# Editing a nanobody against an Rpb5-like viral protein

The target was an RNA polymerase subunit H/Rpb5 C-terminal domain-containing protein from a viral metagenome.

Target sequence: MNNQKQTSFTVSKIYKSRKNLLTILEKRGFDISDYNNFGINEIQAMYVNKQLDMLLSKKNGKKIYVKYHVTHKNGSSTFPKLRDSHINDYIDDLYNLEEILNKEDELLIIVKDQNINKTLEEYMEFIFIKDNHYINILKIKELLFNILEHCMVPEHKILTEKEKEKIYEKYKIMQDSELPEISRFDPIAKVLGVRPGELCEITRSSKTSITSKYYRLCS

Starting nanobody, numbered sequentially along the chain: EVQLVESGGGLVKPGGSLRLSCAASGFTISERIMAWFRQAPGKEREFVSAIDDNGRAFYVDSVKGRFTISRDNAKNSLYLQMNSLRAEDTAVYYCAAQGPRYGSSITFDYWGQGTLVTVSS

Modelled complex:
């Protein structure tokens, strides 16, 4: 098969996944205006020229850098697997050399078809513990639909520190271990960018129209 | 009142071993991220090792294979077993605990006074 046909198929998936990602990021409060008007031809040019990366900001100044780990050396039909060495290089570039990101920001790495193993997740936990670098990894396939709009997924709200304190007071919670947990690697938590230690308020409606709220602490 | 008290520092020859201890009071160590840091003379304090609330251990590359972090929940104590010690391991070693409040970042809010480890012939 020729590279042009495989490139066109890959660009189509990137185009669809990127539109869904921008909708998700807008819901999270990011300004998407720099990126939301590109068509598939422009995305193809960006893919070929390695210009897919995005930097977005919220009104409060918090940022997300979206790094596309989806391009190859010329002529290769396979994507390089993301390794801890690649993550370390991206961290050096974005946090240390260019100083684009700080500890309150997020680095989101987009990969094509790589299953993320436990070793890589443990590395991500390590760099969060050691340096407060919050890294997420999402596959293009995971972004081909907006998981937050799925009818089986209840609404999740990440509470502010003040809101968390009020919940702890209301329910007489004395320590974090009293709460059920949600993993930072949970598909919903990854999409929402939930950091370890943040509290999620989950609103569920029943068929009888009874609304209930419950809480999970990100681990 | 939270307190962390280190012990076990001392003078040791290169290639030797030491075991550092950190006795914690005022909180349950198994519910927090616990860590060891060190500060050599004239250098910035640096991360050495951590153990999370699930018991998973993390190490900087320079100590992997030589140092082992552990905890004893019954004694509410954190340990650092240091083997194959080198001159560059000479530093004041600090026990640290994650604070009670979450935020956008992990913070180590509680610190011990430090214990000196000297590796010298």
């Amino acid at each position: 098969m020729n590279n042009q046909k495989q490139t066109s198929f890959t660009v189509s998936k990137i185009y669809k996944s990127r539109k869904n990602l921008l909708t998700i990021l807008e819901k999270r409060g990011f300004d998407i205006s720099d990126y939301n008007n590109f068509g598939i031809n422009e995305i193809q040019a960006m893919y070929v020229n390695k210009q897919l990366d995005m930097l977005l900001s919220k009104k409060n100044g918090k940022k997300i850098y979206v790094k596309y780990h989806v391009t190859h050396k010329n002529g290769s039909s396979t994507f390089p697997k993301l390794r801890d060495s690649h993550i370390n290089d991206y961290i050096d570039d974005l946090y240390n050399l260019e100083e684009i990101l700080n500890k309150e920001d997020e680095l989101l790495i987009i990969v094509k078809d790589q299953n993320i193993n436990k070793t890589l997740e443990e590395y991500m936990e390590f760099i969060f513990i050691k340096d407060n670098h919050y890294i997420n990894i999402l596959k293009i396939k995971e972004l081909l639909f907006n998981i937050l709009e799925h009818c089986m997924v209840p609404e999740h709200k990440i509470l502010t520190e003040k809101e968390k304190e009020k919940i702890y007071e209301k329910y007489k919670i004395m320590q974090d271990s009293e709460l059920p947990e949600i993993s930072r690697f949970d598909p919903i938590a990854k999409v929402l960018g939930v950091r370890p230690g943040e509290l999620c308020e989950i609103t569920r409606s029943s068929k009888t129209s009874i609304t209930s709220k419950y809480y999970r602490l990100c681990s | 009142e939270v307190q962390l008290v280190e012990s076990g520092g001392g003078l040791v020859k290169p290639g030797g071993s030491l075991r550092l201890s950190c006795a914690a009071s005022g909180f349950t160590i198994s519910e927090r991220i616990m860590a060891w840091f060190r500060q050599a003379p004239g250098k910035e304090r640096e991360f050495v090792s951590a153990i999370d609330d699930n018991g998973r251990a993390f190490y900087v590359d320079s100590v992997k294979g030589r140092f082992t972090i552990s905890r004893d929940n019954a004694k509410n104590s954190l340990y650092l077993q240091m083997n194959s010690l080198r001159a560059e391991d000479t530093a004041v070693y600090y026990c640290a605990a994650q604070g009670p409040r979450y935020g956008s970042s992990i913070t180590f809010d509680y610190w011990g006074q430090g214990t000196l480890v000297t590796v010298s012939s």

All structures and binding effects described here were predicted by computation, not measured in experiments.

## G103S

The CDR3 edit G103S left computed binding about level. The glycine had only grazed target P196, whereas serine formed a hydrogen bond to target E161, and binder R101 gained a backbone hydrogen bond to target K164. These bonds brought no clear advantage, so the starting design remained the baseline.

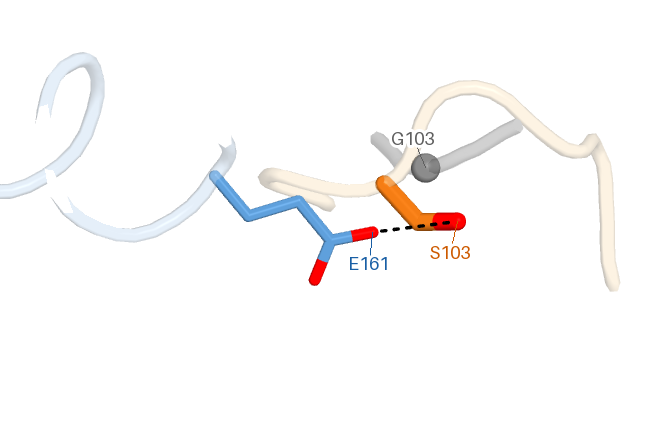
G103S beside target E161, with the old side chain in gray, the new one in orange and target residues in blue. Throughout, dashed lines are the polar contacts of just the one model drawn; the text follows the consensus of the predictions, so the two can differ.

## Y59F and P100F

Computed binding went down when Y59F in CDR2 was paired with P100F in CDR3. Y59 had lightly brushed target F126, P100 had no stable target contact, and the variant could not be placed reliably. Removing proline may have altered the loop's shape, but the contacts did not explain the loss or single out either edit. Both were dropped.

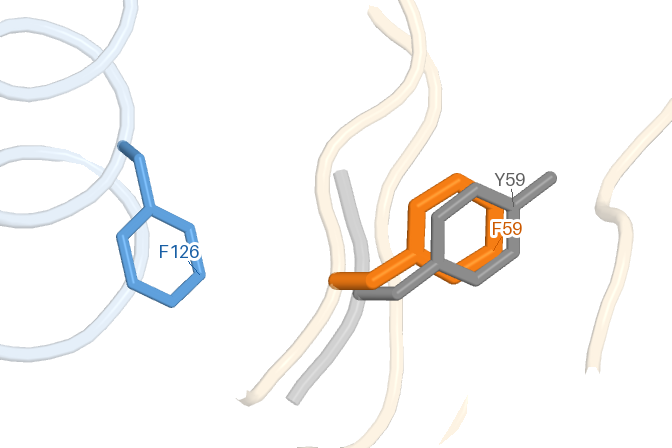
Y59F near target F126.

## E31H

Changing CDR1 by the edit E31H was predicted to be very harmful. The glutamate had formed a hydrogen bond to target S177, while the variant had no well-defined binding position. A largely neutral histidine ring probably could not stand in for the flexible, charged acceptor. E31 stayed.

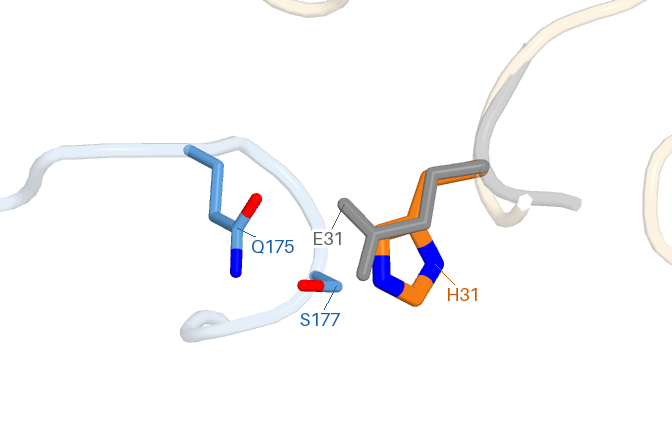
E31H overlaid on the baseline pose, with target Q175 and S177.

## F58D and Y59F

Together, the CDR2 edits F58D and Y59F sent computed binding sharply down and were discarded. F58 had rested against E125, F126 and I129 on a target helix, with Y59 at the margin. No dependable complex emerged for the variant. A short, charged aspartate would suit this largely hydrophobic patch poorly, although its effect was not isolated.

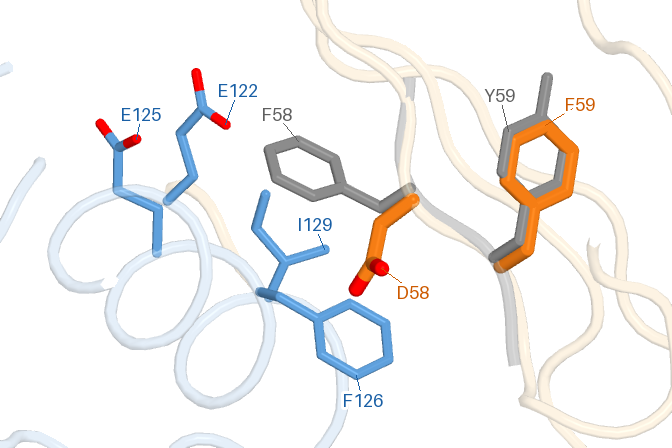
F58D and Y59F overlaid on the baseline pose, with target E122, E125, F126 and I129.

## E31D

The CDR1 edit E31D was predicted to be harmful and was not kept. Aspartate preserved the charge, yet the binder's placement became uncertain. Since histidine had fared worse still, the hydrogen bond to target S177 may have depended on both the carboxylate and the longer reach of glutamate.

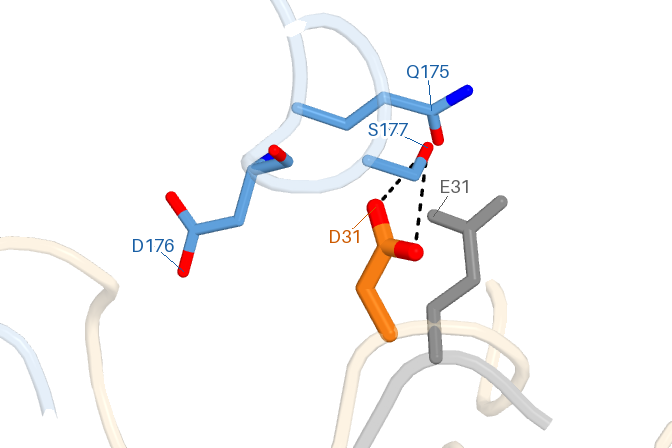
E31D with target Q175, D176 and S177.

## Y102L and S104M

With Y102L and S104M in CDR3, computed binding went far down. Y102 had lain against target E161 and K164, while S104 had contacted target R195 and made a backbone hydrogen bond to it. The variant lacked a reliable binding geometry. Either loss of the ring or added bulk at 104 could have been responsible, and the baseline stood.

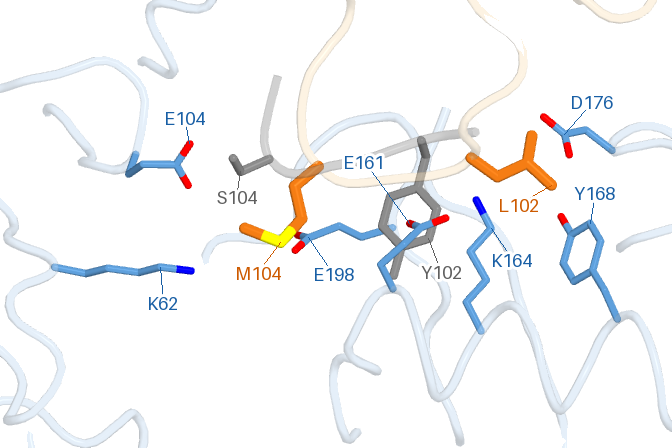
Y102L and S104M amid target residues including E161, K164, Y168 and E198.

## R101K and S105D

The CDR3 pair R101K and S105D was predicted to be strongly harmful. In the baseline, R101 had no persistent target contact and S105 only skimmed target N132 and R195. Such sparse contacts did not explain why the variant's position became unresolved. Neither edit was carried forward.

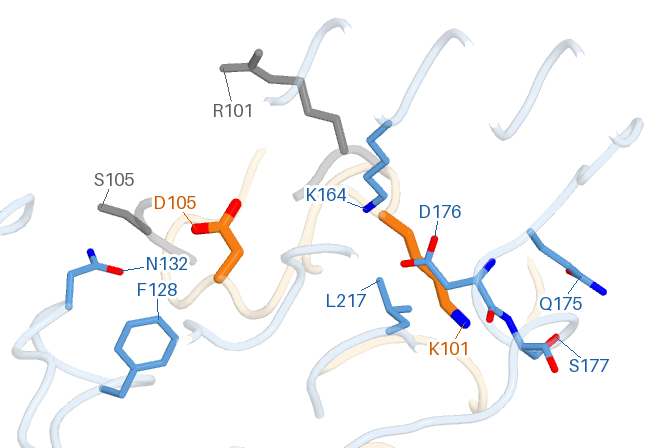
R101K and S105D overlaid on the baseline pose, with target residues including F128, N132, K164 and D176.

## Y102W

Enlarging the CDR3 ring through Y102W was predicted to be harmless, though without benefit. Tyrosine had met target E161 and K164, whereas tryptophan lay against K164, E165 and Y168. Binder R56 also gained contact with target E122, and binder R101 a backbone hydrogen bond to K164. The two arrangements appeared comparable, and Y102 stayed.

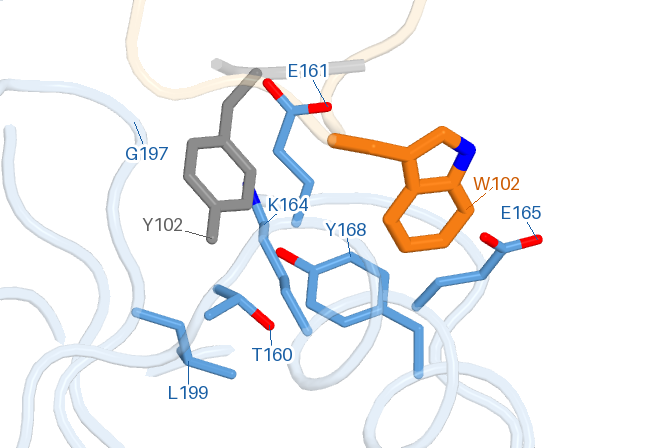
Y102W among target residues including E161, K164, E165 and Y168.

## R56K and I106A

Combining R56K in CDR2 with I106A in CDR3 made computed binding go up. Lysine kept arginine's salt bridge to target E125 and added close contact and a salt bridge with E122, on the same helical face. Alanine retained the contact with target F128 and the backbone hydrogen bond to N132, but no longer reached I129.

Elsewhere, binder Y102 lost contact with target K164, and binder S104 lost its backbone hydrogen bond to target R195. Better charge pairing or reduced bulk might have outweighed these losses, but the edits were not tested apart. Both entered the new baseline.

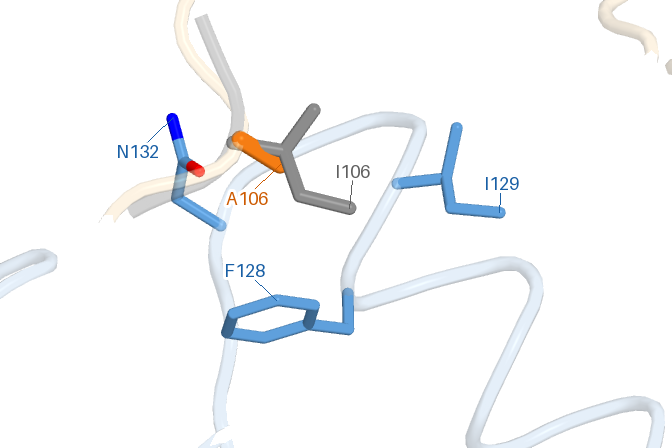
I106A beside target F128, I129 and N132.

## R101L

The CDR3 edit R101L drove computed binding steeply down and was rejected. In the new baseline, R101 lay against target Y168 and M174, formed hydrogen bonds to the backbone of I173 and M174, and made a backbone hydrogen bond to K164. Leucine has no side-chain donors, which may explain why no trustworthy complex was found.

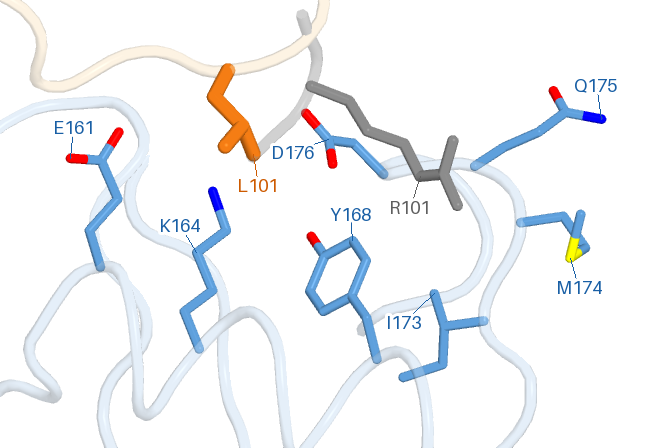
R101L overlaid on the baseline pose, with target residues including K164, Y168, I173 and M174.

## Y102L

On its own, Y102L in CDR3 scarcely moved computed binding. Tyrosine's contacts with target E165 and Y168 gave way to glancing ones with E161, K164, D176 and G197, so the ring seemed dispensable here. This cast suspicion on S104M in the earlier pair, although the baseline had since changed. Tyrosine was retained.

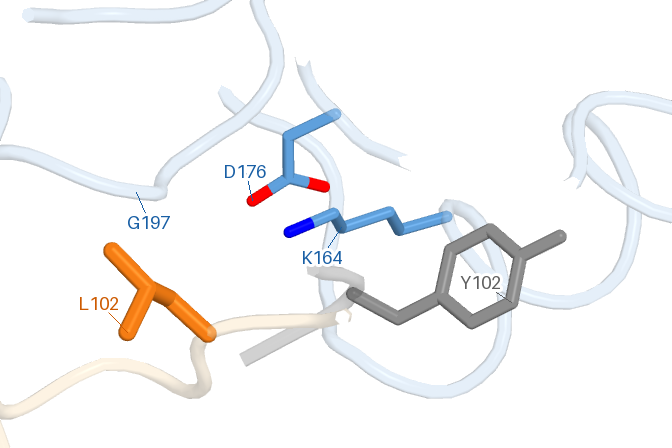
Y102L with the baseline binder overlaid on the variant's pose, near target K164, D176 and G197.

## R101W

Placing tryptophan in CDR3 through R101W was predicted to be severely harmful. The variant had no settled position on the target. Despite its broad surface, the rigid indole probably could not reproduce arginine's hydrogen bonds to the backbone of target I173 and M174. The baseline was unchanged.

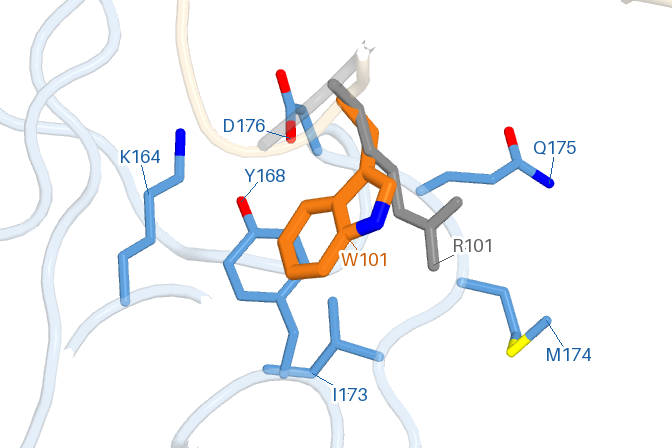
R101W overlaid on the baseline pose, with target residues including Y168, I173 and M174.

## R101D and G103N

For the CDR3 variant with R101D and G103N, computed binding went down greatly. R101 had engaged target Y168, I173 and M174, and G103 had made a backbone hydrogen bond to target E161. The variant's contacts could not be assigned. A short acid would be a poor partner for backbone carbonyls, though asparagine might also have disturbed the loop. Neither edit was kept.

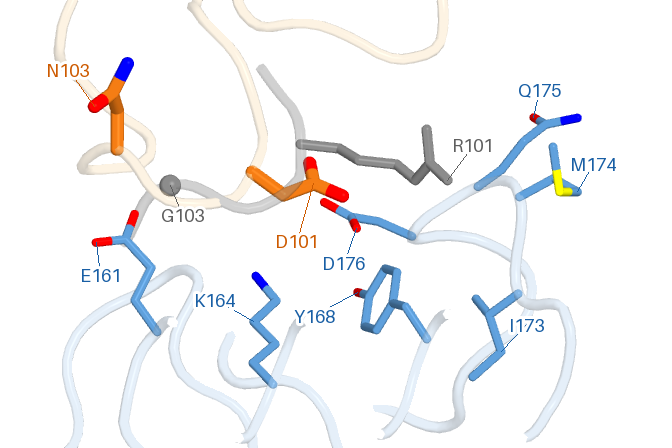
R101D and G103N overlaid on the baseline pose, with target residues including E161, Y168, I173 and M174.

## I33V

Trimming a CDR1 side chain with I33V was predicted to be harmless. Isoleucine had sat against target I129, which the shorter valine only just reached. That contact apparently tolerated some loosening, but without a gain the baseline kept I33.

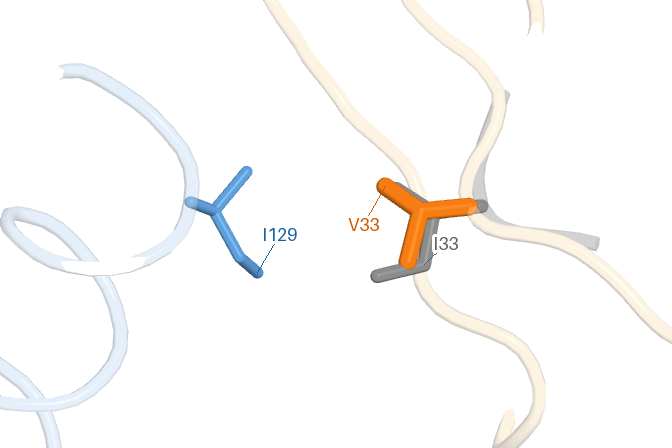
I33V next to target I129.

## S104G

After the CDR3 edit S104G, computed binding went up. Serine had been lying against target E198, whereas glycine recovered the backbone hydrogen bond to target R195. Binder R101 gained contact with target G197, while binder A106 lost contact with target F128. Glycine's small size and flexibility plausibly let the backbone approach the target loop more favorably. This variant became the baseline.

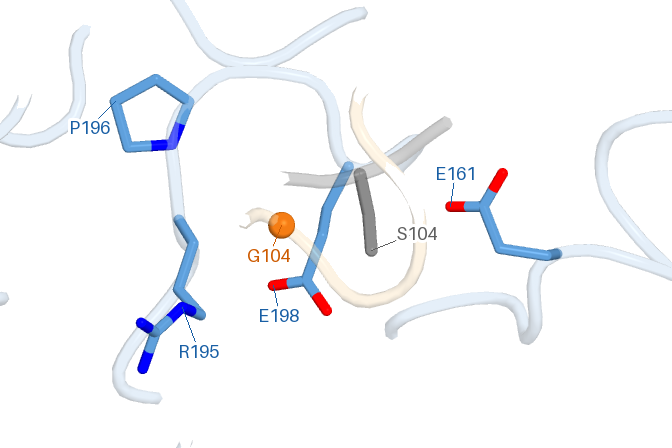
S104G with target E161, R195, P196 and E198.

## A106Q

The CDR3 edit A106Q was predicted to be helpful and joined the baseline. Local contacts did not explain the gain, since alanine's backbone hydrogen bond to target N132 gave way to a marginal contact. The binder also shifted: its Y102 left target E161 for F128 and P196, its R101 left target G197, and its D53 approached the like-charged target E181. The benefit may have come from the more hydrophobic seat for Y102.

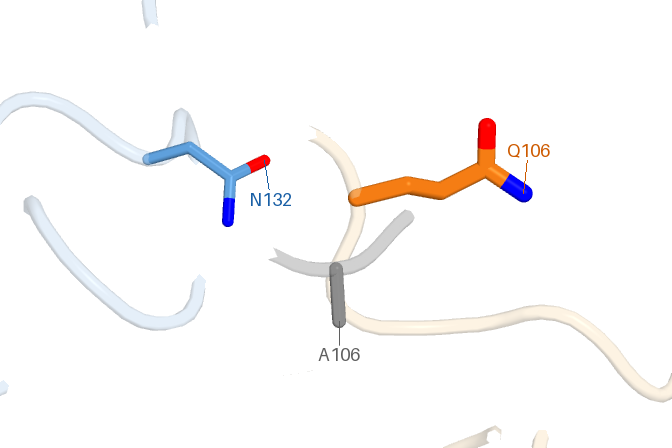
A106Q near target N132.

## F58I

With F58I in CDR2, computed binding went down by a wide margin, and the edit was set aside. Phenylalanine had spanned target E125, F126 and I129, while the variant gave no convincing bound arrangement. Hydrophobicity alone thus seemed insufficient, and this helical surface probably needed the ring's breadth.

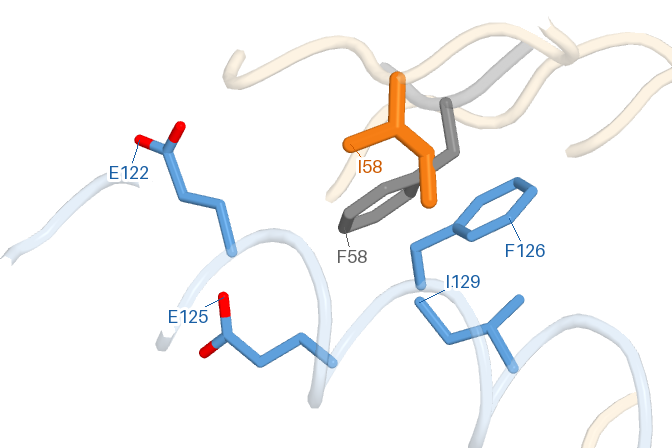
F58I with target E122, E125, F126 and I129.

## The design with R56K, S104G and I106Q

The best design overall carried R56K, S104G and I106Q, the last reached by way of alanine. Its computed binding was far above that of the start, and its interface was predicted with confidence.

Final sequence: EVQLVESGGGLVKPGGSLRLSCAASGFTISERIMAWFRQAPGKEREFVSAIDDNGKAFYVDSVKGRFTISRDNAKNSLYLQMNSLRAEDTAVYYCAAQGPRYGGSQTFDYWGQGTLVTVSS

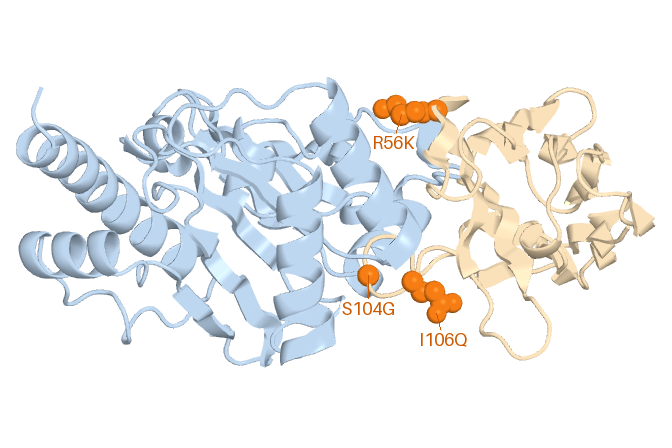
The final complex, with the target in pale blue, the binder in pale orange and side chains that differ from the start as orange spheres.

## What the predictions favored

The predictions favored hydrophobic cover for the target helix bearing F126 and I129, supplied by binder I33, framework F47, F58, T107 and F108. Position 58 preferred its aromatic ring, whereas 33 tolerated valine. Around this patch, they favored a positive residue at binder 56 opposite target E125, and glutamate at binder 31 reaching target S177.

In CDR3, glycine was preferred at 104, and both G103 and G104 made backbone hydrogen bonds to target R195. Binder position 102 accepted tyrosine, tryptophan or leucine, though only earlier baselines tested this. Glutamine outperformed alanine at 106, apparently indirectly. Every variant that replaced R101 fared much worse, although that arginine was not among the final design's main contacts.

The predictions argued against replacing R101, shortening E31 or exchanging it for histidine, and removing the ring of F58. With less certainty, because it was tested only in a pair, they also disfavored a bulky residue at binder position 104.